# Substitutions in an antibody Fv against an S24 family peptidase

The target is an S24 family peptidase from Bacillota, and the sequence used here may represent a single domain of the protein. The site combines several strands with neighbouring loops and offers a mixture of aromatic, aliphatic and charged side chains.

Target sequence: MKKLWEEYSVPEGSEADFALRVEGDELEPYIERGGTALIKRGAEIRDGDVGLFFAGGDMVLRQYCEDWAGNVYLFAVNRRRSALDIRLPAADGAPICSFGRVLLGVDVPLPEI

Starting Fv, heavy and light variable domains: VH: QVQLQESGPGLVAPSQSLSITCTVSGFSLTIYIINWVRQPPGKGLEWLGMIRHDGSTTYNSALKSRLSISKDNSKSQVFLKMNSLHTDDTARYYCARLDIVGILYWGQGTTLTVSS VL: DIVLTQSPASLSASVGETVTITCRASGNVKNWLAWYQQKQGKSPQLLVYYGHILDDGVPSRFSGSGSGTQYSLKINSLQPDDFGSYYCQHDHNFPFTFGGGTKLEIK

Computed backbone of the complex, before any changes:
């Protein structure tokens, strides 16, 4: 179901294409529970960007990182929720299903691995 | 309960102008992007353009000199206007909502025939 | 503009067969490729998005695959309800475009 990302009006003047209500705390402290994630549909995702991804059968909001071996990590921004981190091994060969970049206006530090 | 419904004139003479209205319900035009797509009889689908939540538009380049898309958020209506009609514009015209995954919700379409 | 070329333009198959429809893009659409089914007299219905993800309620006998400029829709164990037209469509960049369609007829 796609209800979470269809709920909010995009603020005037924003370049976002969609506004999603963040139901969890995975993006804290940058976006609090119940807050709004502004999504630029189809925007390129680079290391450190927060994005909307399809992984594990669900749409998830995570911070993207690719290591030198091609493994992809989708980190919960809130490190208290590190159990929500997703690892996509390079050996699986599956393309990353990114639907857009979250427009935060600030850089989010990557976790130290 | 997302619904889109197109209404238009049905029959129009060549060289005249077309106006088709898309009335939406179950969602807000301030949130979602609406696309227009047409399908000539027995032929495939052709994307015409879109109007964003903020009223900005993007058009199919082949048709953009003749197309205008506008909306009235308070009435939940989107308008497609096309000038200088010719018989090749005969088609079923759809409005459709763009969701983050793609064009997901379609109206039933309304048929336009351009004939003398 | 990105041109999508579907093959075949028409196809006849029997119930229970497996069919594959292909879509070739004139430029890289970066997996922003969707498949639609359109039954006669009806609006298009989304089947597959992002090259391979099935929309809710679509039977698992449908599958999408491909990347870059080459994409396929596969229908395993064809059912009577599957006949109709199929279109690929990209929304990677503007303008959005559709393939020419494939008409699937049951023998």
């Amino acid at each position: 179901m796609k209800k979470l990302w269809e709920e909010y009006s995009v603020p005037e003047g924003s370049e976002a294409d969609f506004a999603l209500r963040v139901e969890g705390d995975e993006l804290e402290p940058y976006i609090e529970r119940g807050g709004t994630a502004l999504i630029k549909r189809g925007a390129e995702i680079r290391d450190g960007d927060v994005g909307l991804f399809f992984a594990g059968g669900d749409m998830v909001l995570r911070q993207y990182c690719e290591d030198w071996a091609g493994n992809v990590y989708l980190f919960a921004v809130n490190r208290r929720r590190s159990a929500l981190d997703i690892r996509l091994p390079a050996a699986d060969g599956a393309p990353i299903c990114s639907f857009g970049r979250v427009l935060l206006g600030v850089d989010v530090p990557l976790p130290e691995i | 309960q997302v619904q889109l419904q197109e209404s238009g004139p049905g029959l129009v003479a060549p060289s005249q102008s077309l106006s088709i209205t898309c009335t939406v319900s179950g969602f807000s035009l301030t949130i979602y992007i609406i696309n227009w797509v047409r399908q000539p009889p027995g032929k495939g689908l052709e994307w015409l353009g879109m109007i964003r939540h903020d009223g900005s538009t993007t058009y199919n380049s082949a048709l953009k000199s003749r197309l205008s898309i506008s909306k009235d958020n308070s009435k939940s209506q989107v308008f497609l206007k096309m000038n200088s009609l010719h018989t090749d514009d005969t088609a079923r015209y759809y409005c459709a909502r763009l969701d983050i995954v793609g064009i997901l919700y379609w109206g039933q379409g309304t048929t336009l025939t351009v004939s003398s | 503009d990105i041109v999508l070329t579907q093959s075949p333009a028409s196809l006849s198959a029997s119930v229970g067969e497996t069919v594959t429809i292909t879509c070739r893009a004139s430029g890289n659409v970066k997996n922003w490729l969707a498949w639609y089914q359109q039954k006669q007299g009806k609006s298009p219905q989304l089947l597959v998005y992002y090259g391979h993800i099935l929309d809710d309620g679509v039977p698992s006998r449908f599958s999408g695959s491909g990347s870059g400029t080459q994409y396929s829709l596969k229908i395993n164990s064809l059912q009577p309800d599957d006949f109709g037209s199929y279109y690929c469509q990209h929304d990677h960049n503007f303008p959005f475009t559709f393939g020419g369609g494939t008409k699937l007829e049951i023998k």

Residues are numbered sequentially along each chain, without an antibody numbering scheme. All structures and binding effects described here are computed, and none has been measured.

In the starting model, heavy CDR-H1 lies along target Glu6, Tyr8 and Ser9, while heavy Ile100 of CDR-H3 rests against target Trp5, Phe18, Leu52 and Phe99. Light Trp32, Tyr49, Tyr50 and Ile53 gather around target Phe99. Salt bridges join heavy Arg52 to target Asp17 and light Asp91 to target Arg41. Each mutant is built on the running best, initially this design, and compared with it.

## Heavy Ile33 to His and heavy Gly102 to Tyr

Heavy Ile33 in CDR-H1 grazes target Asp17, and heavy Gly102 in CDR-H3 grazes target Arg41. Consider replacing them with His and Tyr, respectively, which is predicted to worsen binding greatly. The mutant has no reliable modelled placement on the target and is discarded. Either ring might crowd its surroundings, but the pair does not reveal which is responsible.

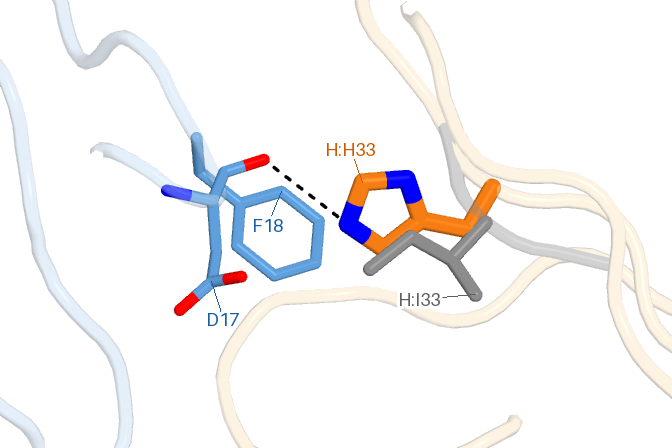
Heavy Ile33 to His near target Asp17 and Phe18, with the old side chain in gray, the new one in orange and target residues in blue. Each close-up shows one of several predicted models, with close polar atoms joined by dashes; the text follows the consensus of the predictions, so the two can differ.

## Heavy Ile33 to Leu and heavy Gly102 to Leu

The same positions, at the margins of target Asp17 and Arg41, now both receive leucine. What this pair does is sharply reduce predicted binding, and the starting design stays. Again the complex cannot be modelled with confidence. Ile to Leu is chemically mild, so suspicion falls on the loss of glycine, which allows tight spacing and unusual backbone angles, although neither substitution is tested alone.

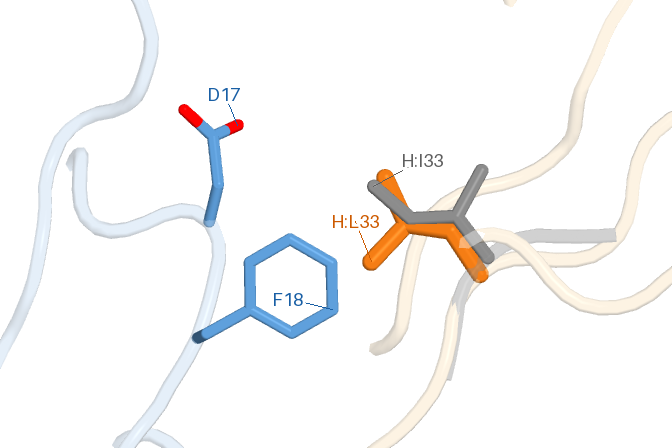
Heavy Ile33 to Leu, shown with target Asp17 and Phe18.

## Heavy Leu98 to Phe

Heavy Leu98 in CDR-H3 lies against target Arg41. For the complex, the Phe variant is predicted to enhance affinity, and it becomes the running best.

The ring keeps the Arg41 contact and also reaches target Phe18. A broad aromatic face probably suits this spot because it can meet both another ring and an arginine side chain. The gain comes even though heavy Ile100 loses contact with target Phe99 and light Tyr50 loses its hydrogen bond to the backbone of target Ile96.

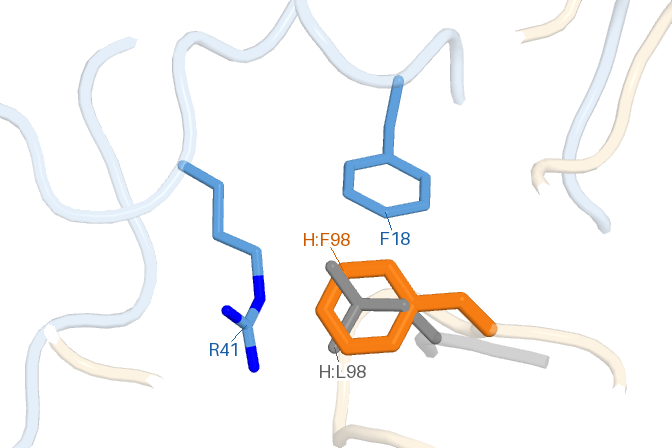
Heavy Leu98 to Phe, shown with target Phe18 and Arg41.

## Light Asp55 to Ser

Light Asp55 in CDR-L2 makes no lasting contact with the target. With Ser in its place, predicted binding is weakened relative to the running best, so Asp stays.

Serine makes no lasting contact either. Elsewhere, heavy Ile33 meets target Phe18 and light Asp91 gains a backbone hydrogen bond with target Arg41. These added contacts do not explain the decline.

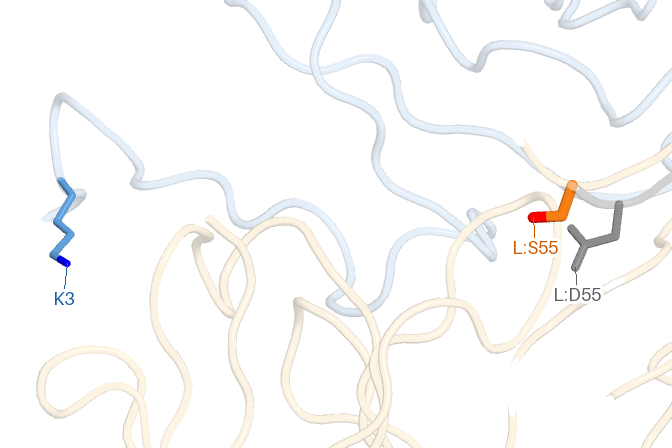
Light Asp55 to Ser, shown with target Lys3.

## Light Asp91 to Gln

Light Asp91 in CDR-L3 forms the salt bridge with target Arg41. Consider its substitution by Gln, which is expected to worsen binding severely and is rejected.

No dependable binding arrangement emerges. Glutamine can form hydrogen bonds, but it is longer than aspartate and uncharged. This single substitution suggests that a well-placed negative charge opposite target Arg41 helps anchor the interface.

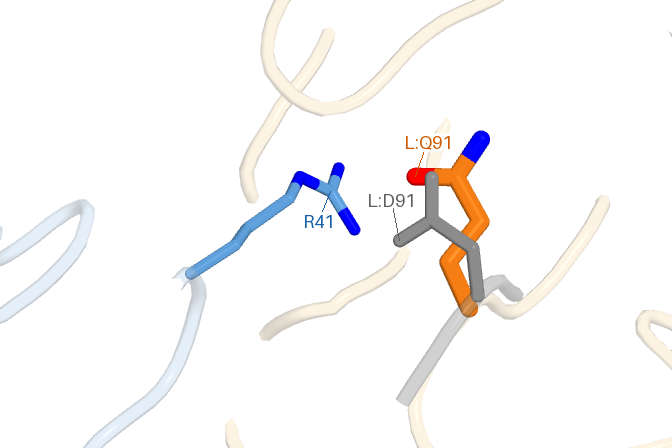
Light Asp91 to Gln near target Arg41, with the mutant superimposed on the earlier design's pose.

## Heavy Tyr32 to Ile and heavy Ile100 to Arg

In the running best, heavy Tyr32 in CDR-H1 rests against target Glu7. Heavy Ile100 contacts target Phe18, Ile39 and Leu52 and has a backbone hydrogen bond with target Arg41. What substituting Ile at 32 and Arg at 100 does is reduce predicted binding, so neither is kept.

The Fv shifts on the target, and heavy Ile32 finds no steady partner. Heavy Arg100 keeps target Leu52 and the Arg41 bond, touches target Trp5 and hydrogen-bonds to the backbone of target Lys3, but leaves Phe18 and Ile39. A charged side chain probably fits this hydrophobic patch poorly, though the lost Glu7 contact may also contribute.

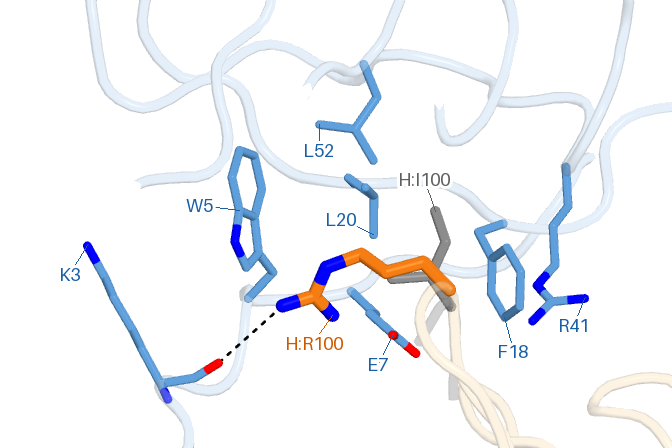
Heavy Ile100 to Arg, shown with target Lys3, Trp5, Glu7, Phe18, Leu20, Arg41 and Leu52.

## Heavy Asp99 to Asn and light Tyr50 to Val

Heavy Asp99 in CDR-H3 sits close to the like charge of target Glu7, while light Tyr50 in CDR-L2 covers target Cys97 and Phe99. The variant with Asn and Val at these positions is predicted to be strongly affinity-reducing and is set aside.

Its position on the target is uncertain. Asparagine should relieve the charge repulsion, so the short, branched valine may be failing to cover the surface that tyrosine did. The two effects cannot be separated.

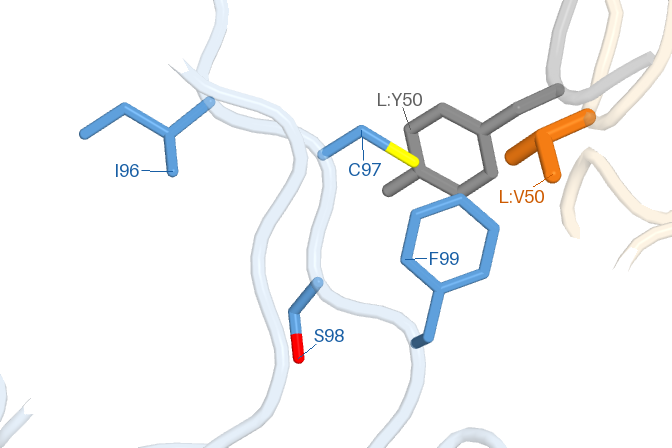
Light Tyr50 to Val, shown with target Ile96, Cys97, Ser98 and Phe99.

## Heavy Gly102 to Ala and light Tyr50 to His

Heavy Gly102, at the edge of target Arg41, becomes Ala, and light Tyr50, against target Cys97 and Phe99, becomes His. Predicted binding is greatly weakened relative to the running best, which stands.

Histidine preserves the tyrosine's contacts, while alanine has no steady ones. CDR-H3 settles differently: heavy Ile100 exchanges target Leu52 for Glu7 and Leu20, and heavy Val101 meets target Phe99. Even a methyl group at heavy 102 may disturb the loop. That reading fits the Tyr and Leu mutants, but each also carries another substitution.

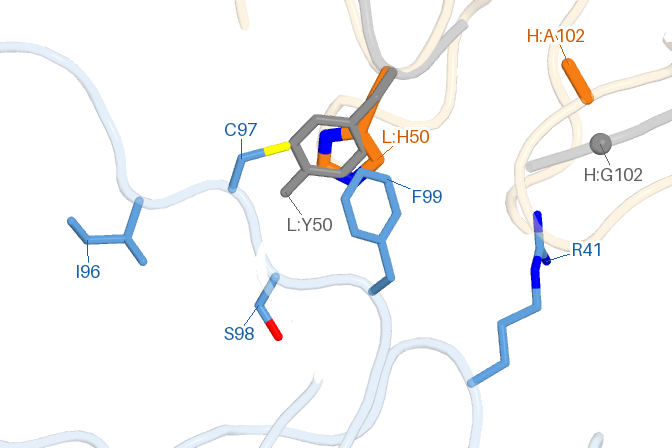
Light Tyr50 to His and heavy Gly102 to Ala, shown with target Arg41, Ile96, Cys97, Ser98 and Phe99.

## Heavy Tyr32 to His and heavy Asp99 to Thr

Heavy Tyr32 touches target Glu7, and heavy Asp99 holds a negative charge near the same glutamate. Consider substituting His and Thr, respectively, which is predicted to improve binding. Both enter the running best.

Heavy His32 keeps the Glu7 contact and adds a hydrogen bond to it, while heavy Thr99 only brushes target Glu7, Phe18 and Arg41. Heavy Arg97 now forms a salt bridge with Glu7, and heavy Ile33 reaches Phe18. Removing a repelling charge while supplying a hydrogen-bond donor plausibly makes the glutamate easier to accommodate, but the credit belongs to the pair.

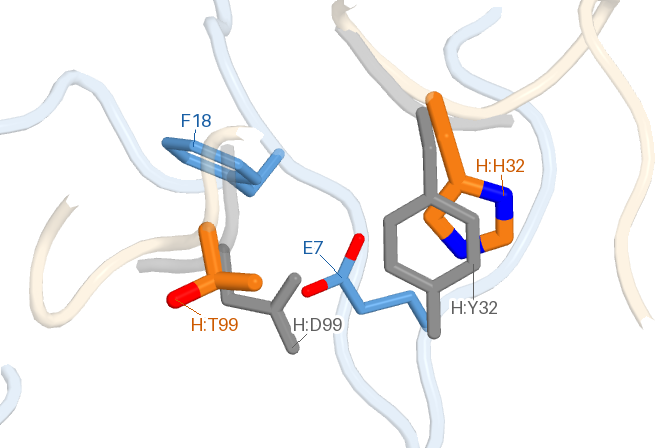
Heavy Asp99 to Thr and heavy Tyr32 to His, shown with target Glu7 and Phe18.

## Light Trp32 to Glu

Light Trp32 in CDR-L1 spans target Arg41, Gly42 and Phe99. What Glu does here is cut predicted binding sharply, and Trp is retained.

The glutamate merely skims Gly42 and forms no salt bridge with Arg41. Light Tyr50 gains target Ser98, but light Ile53 loses target Phe99 and heavy His32 loses its hydrogen bond to target Glu7. A charge near the arginine apparently cannot replace the broad surface of the indole ring.

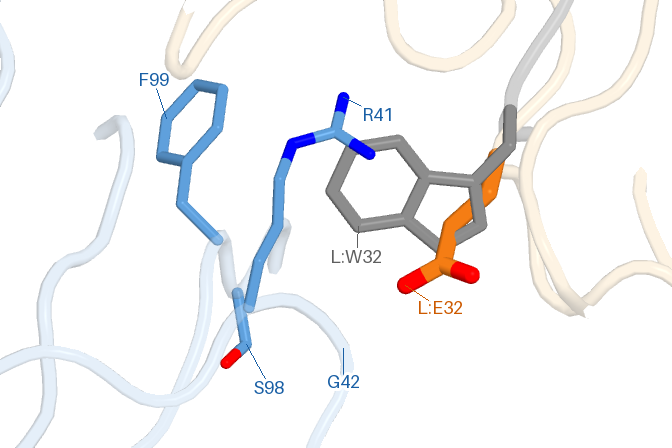
Light Trp32 to Glu, shown with target Arg41, Gly42, Ser98 and Phe99.

## Light His52 to Asn and light Phe96 to Trp

Light His52 in CDR-L2 lightly touches target Phe54 and Cys97, and light Phe96 in CDR-L3 has no persistent target contact. The variant carrying Asn52 and Trp96 is predicted to lower affinity and is not adopted.

Neither new side chain engages the target, and heavy Ile33 loses target Phe18. The larger tryptophan might alter how the two variable domains fit together, but the contacts leave the cause unclear.

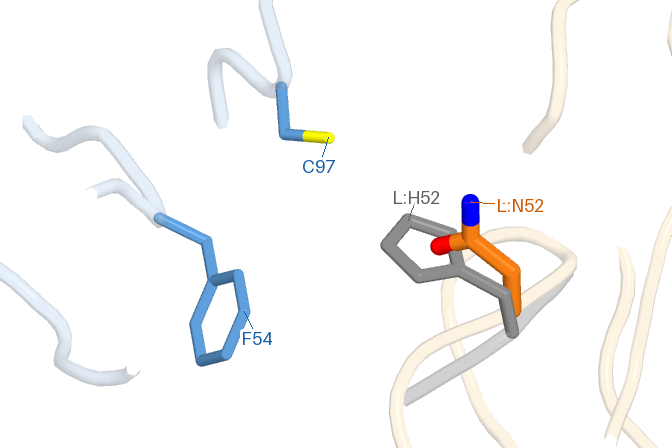
Light His52 to Asn, shown with target Phe54 and Cys97.

## Light Ile53 to Asp

Light Ile53 in CDR-L2 lies against target Phe54 and Phe99. With Asp there, predicted binding falls far below that of the running best, so Ile stays.

Aspartate keeps Phe54 but loses Phe99, and the hydrogen bond from heavy His32 to target Glu7 disappears. The likely cost is placing a short, charged group against aromatic rings that offer it no compensating partner.

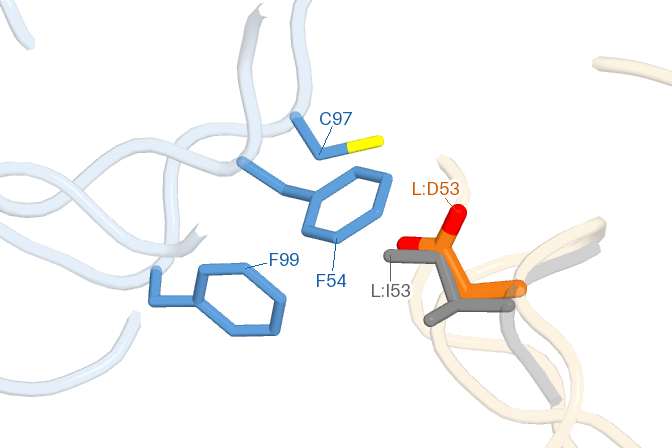
Light Ile53 to Asp, shown with target Phe54, Cys97 and Phe99.

## Heavy Val101 to Leu and light Tyr50 to Lys

Heavy Val101 in CDR-H3 grazes target Arg41, Met59 and Phe99, and light Tyr50 covers target Cys97 and Phe99. Consider substituting Leu and Lys, respectively, which is expected to leave binding about the same. The running best is unchanged.

Leucine makes fuller contact with Phe99. Lysine retains Cys97 and Phe99, probably through its long hydrocarbon stem, and hydrogen-bonds to the backbone of target Ser98. Heavy His32 loses its bond to target Glu7, so gains and losses may cancel. At least alongside heavy Leu101, light position 50 need not be aromatic.

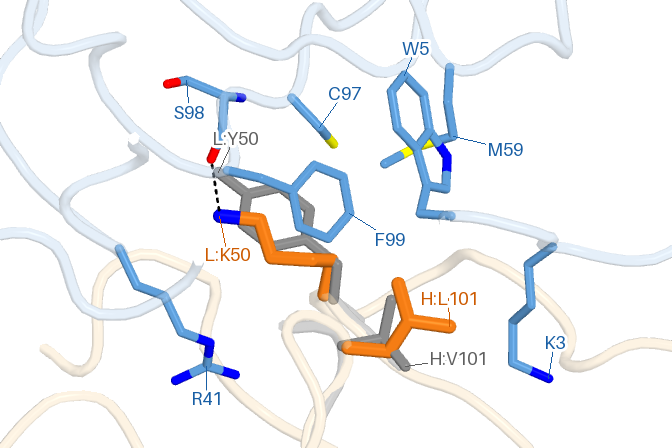
Light Tyr50 to Lys and heavy Val101 to Leu, shown with target Lys3, Trp5, Arg41, Met59, Cys97, Ser98 and Phe99.

## Heavy Phe98 to Gln and heavy Ile100 to Ser

Heavy Phe98 contacts target Phe18 and Arg41, and heavy Ile100 contacts both of these as well as target Ile39 and Leu52. What Gln at 98 and Ser at 100 do together is greatly reduce predicted binding, and the mutant is dropped.

Modelling yields no trustworthy complex. The two polar replacements probably strip CDR-H3 of the nonpolar surface it needs around target Phe18, though their separate shares are unknown.

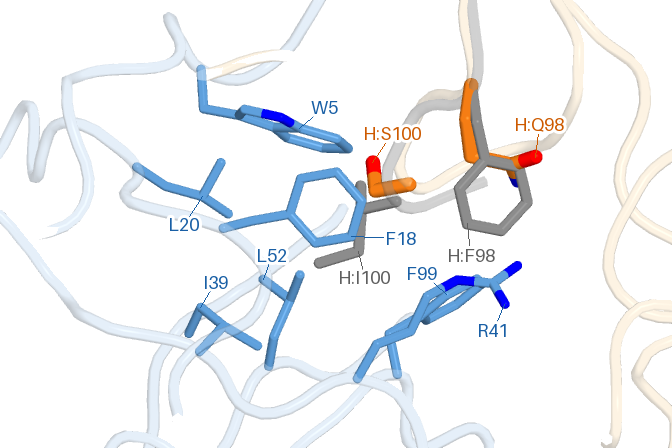
Heavy Ile100 to Ser and heavy Phe98 to Gln, superimposed on the earlier design's pose, with target Trp5, Phe18, Leu20, Ile39, Arg41, Leu52 and Phe99.

## Heavy Arg97 to His

Heavy Arg97 in CDR-H3 forms a salt bridge with target Glu7. For the complex, the His variant is predicted to be roughly affinity-neutral, and Arg remains.

Histidine has no steady target contact, so the bridge appears dispensable, perhaps because water competes well for these charges. The contrast with light Asp91 shows that salt bridges in one model can differ widely in importance.

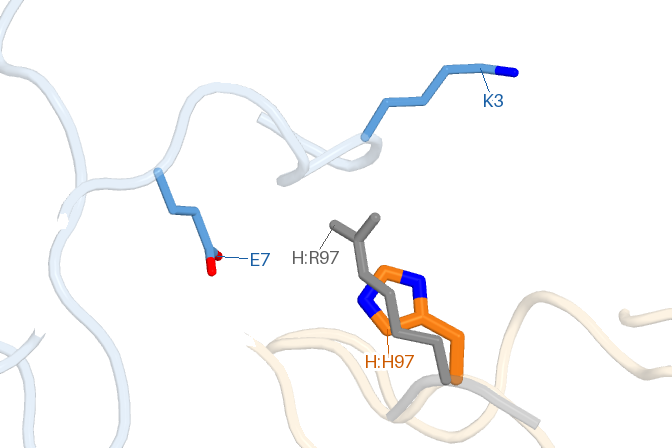
Heavy Arg97 to His, shown with target Lys3 and Glu7.

## Light Ile53 to Leu

Light Ile53, against target Phe54 and Phe99, now becomes Leu. Predicted binding is essentially unchanged relative to the running best, which keeps Ile.

Leucine touches both rings. Taken with the Asp mutant, this suggests that nonpolar character matters more here than exact branching.

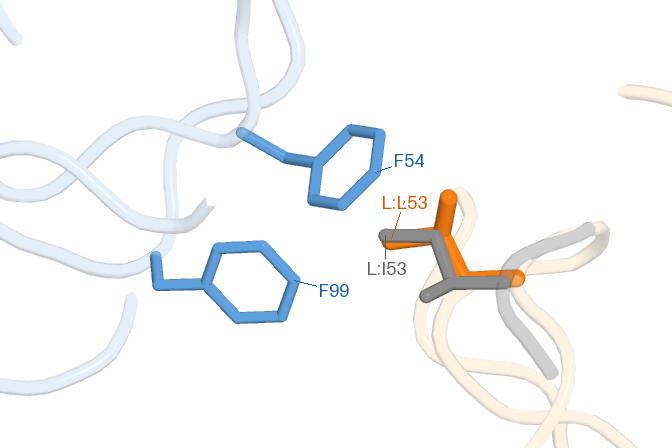
Light Ile53 to Leu, shown with target Phe54 and Phe99.

## The final design

The overall best carries heavy Tyr32 to His, Leu98 to Phe and Asp99 to Thr, with the light chain unaltered. It is predicted to bind far better than the starting design, and its interface is modelled with confidence.

Final sequences: VH: QVQLQESGPGLVAPSQSLSITCTVSGFSLTIHIINWVRQPPGKGLEWLGMIRHDGSTTYNSALKSRLSISKDNSKSQVFLKMNSLHTDDTARYYCARFTIVGILYWGQGTTLTVSS VL: DIVLTQSPASLSASVGETVTITCRASGNVKNWLAWYQQKQGKSPQLLVYYGHILDDGVPSRFSGSGSGTQYSLKINSLQPDDFGSYYCQHDHNFPFTFGGGTKLEIK

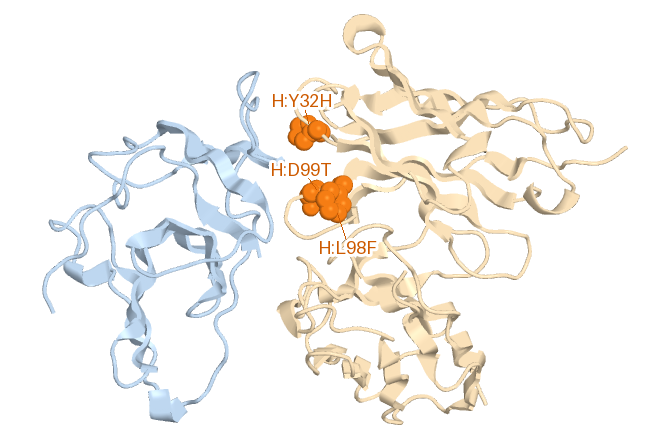
The whole final complex, with the target in pale blue, the Fv in pale orange and side chains that differ from the start as orange spheres.

## What this target wants from a binder

The predictions favor nonpolar CDR-H3 side chains around target Phe18, Ile39 and Leu52, with an aromatic ring at heavy 98 and isoleucine at heavy 100. At target Arg41 they favor aspartate at light 91, together with tryptophan at light 32, which also reaches target Phe99. Target Phe54 and Phe99 suit an aliphatic residue at light 53, either Ile or Leu. Light 50 covers target Cys97 and Phe99 as Tyr, or as Lys when paired with heavy Leu101. Near target Glu7, the favored combination is histidine at heavy 32 and uncharged threonine at heavy 99, while the salt bridge from heavy 97 appears optional.

The predictions argue against acids at light 32 or 53, loss of the charge at light 91 and polar replacements in the hydrophobic part of CDR-H3. Heavy 102 is safest left as glycine, although that evidence comes only from paired substitutions. Even positions with no steady target contact, such as light Asp55, can affect predicted binding and deserve caution.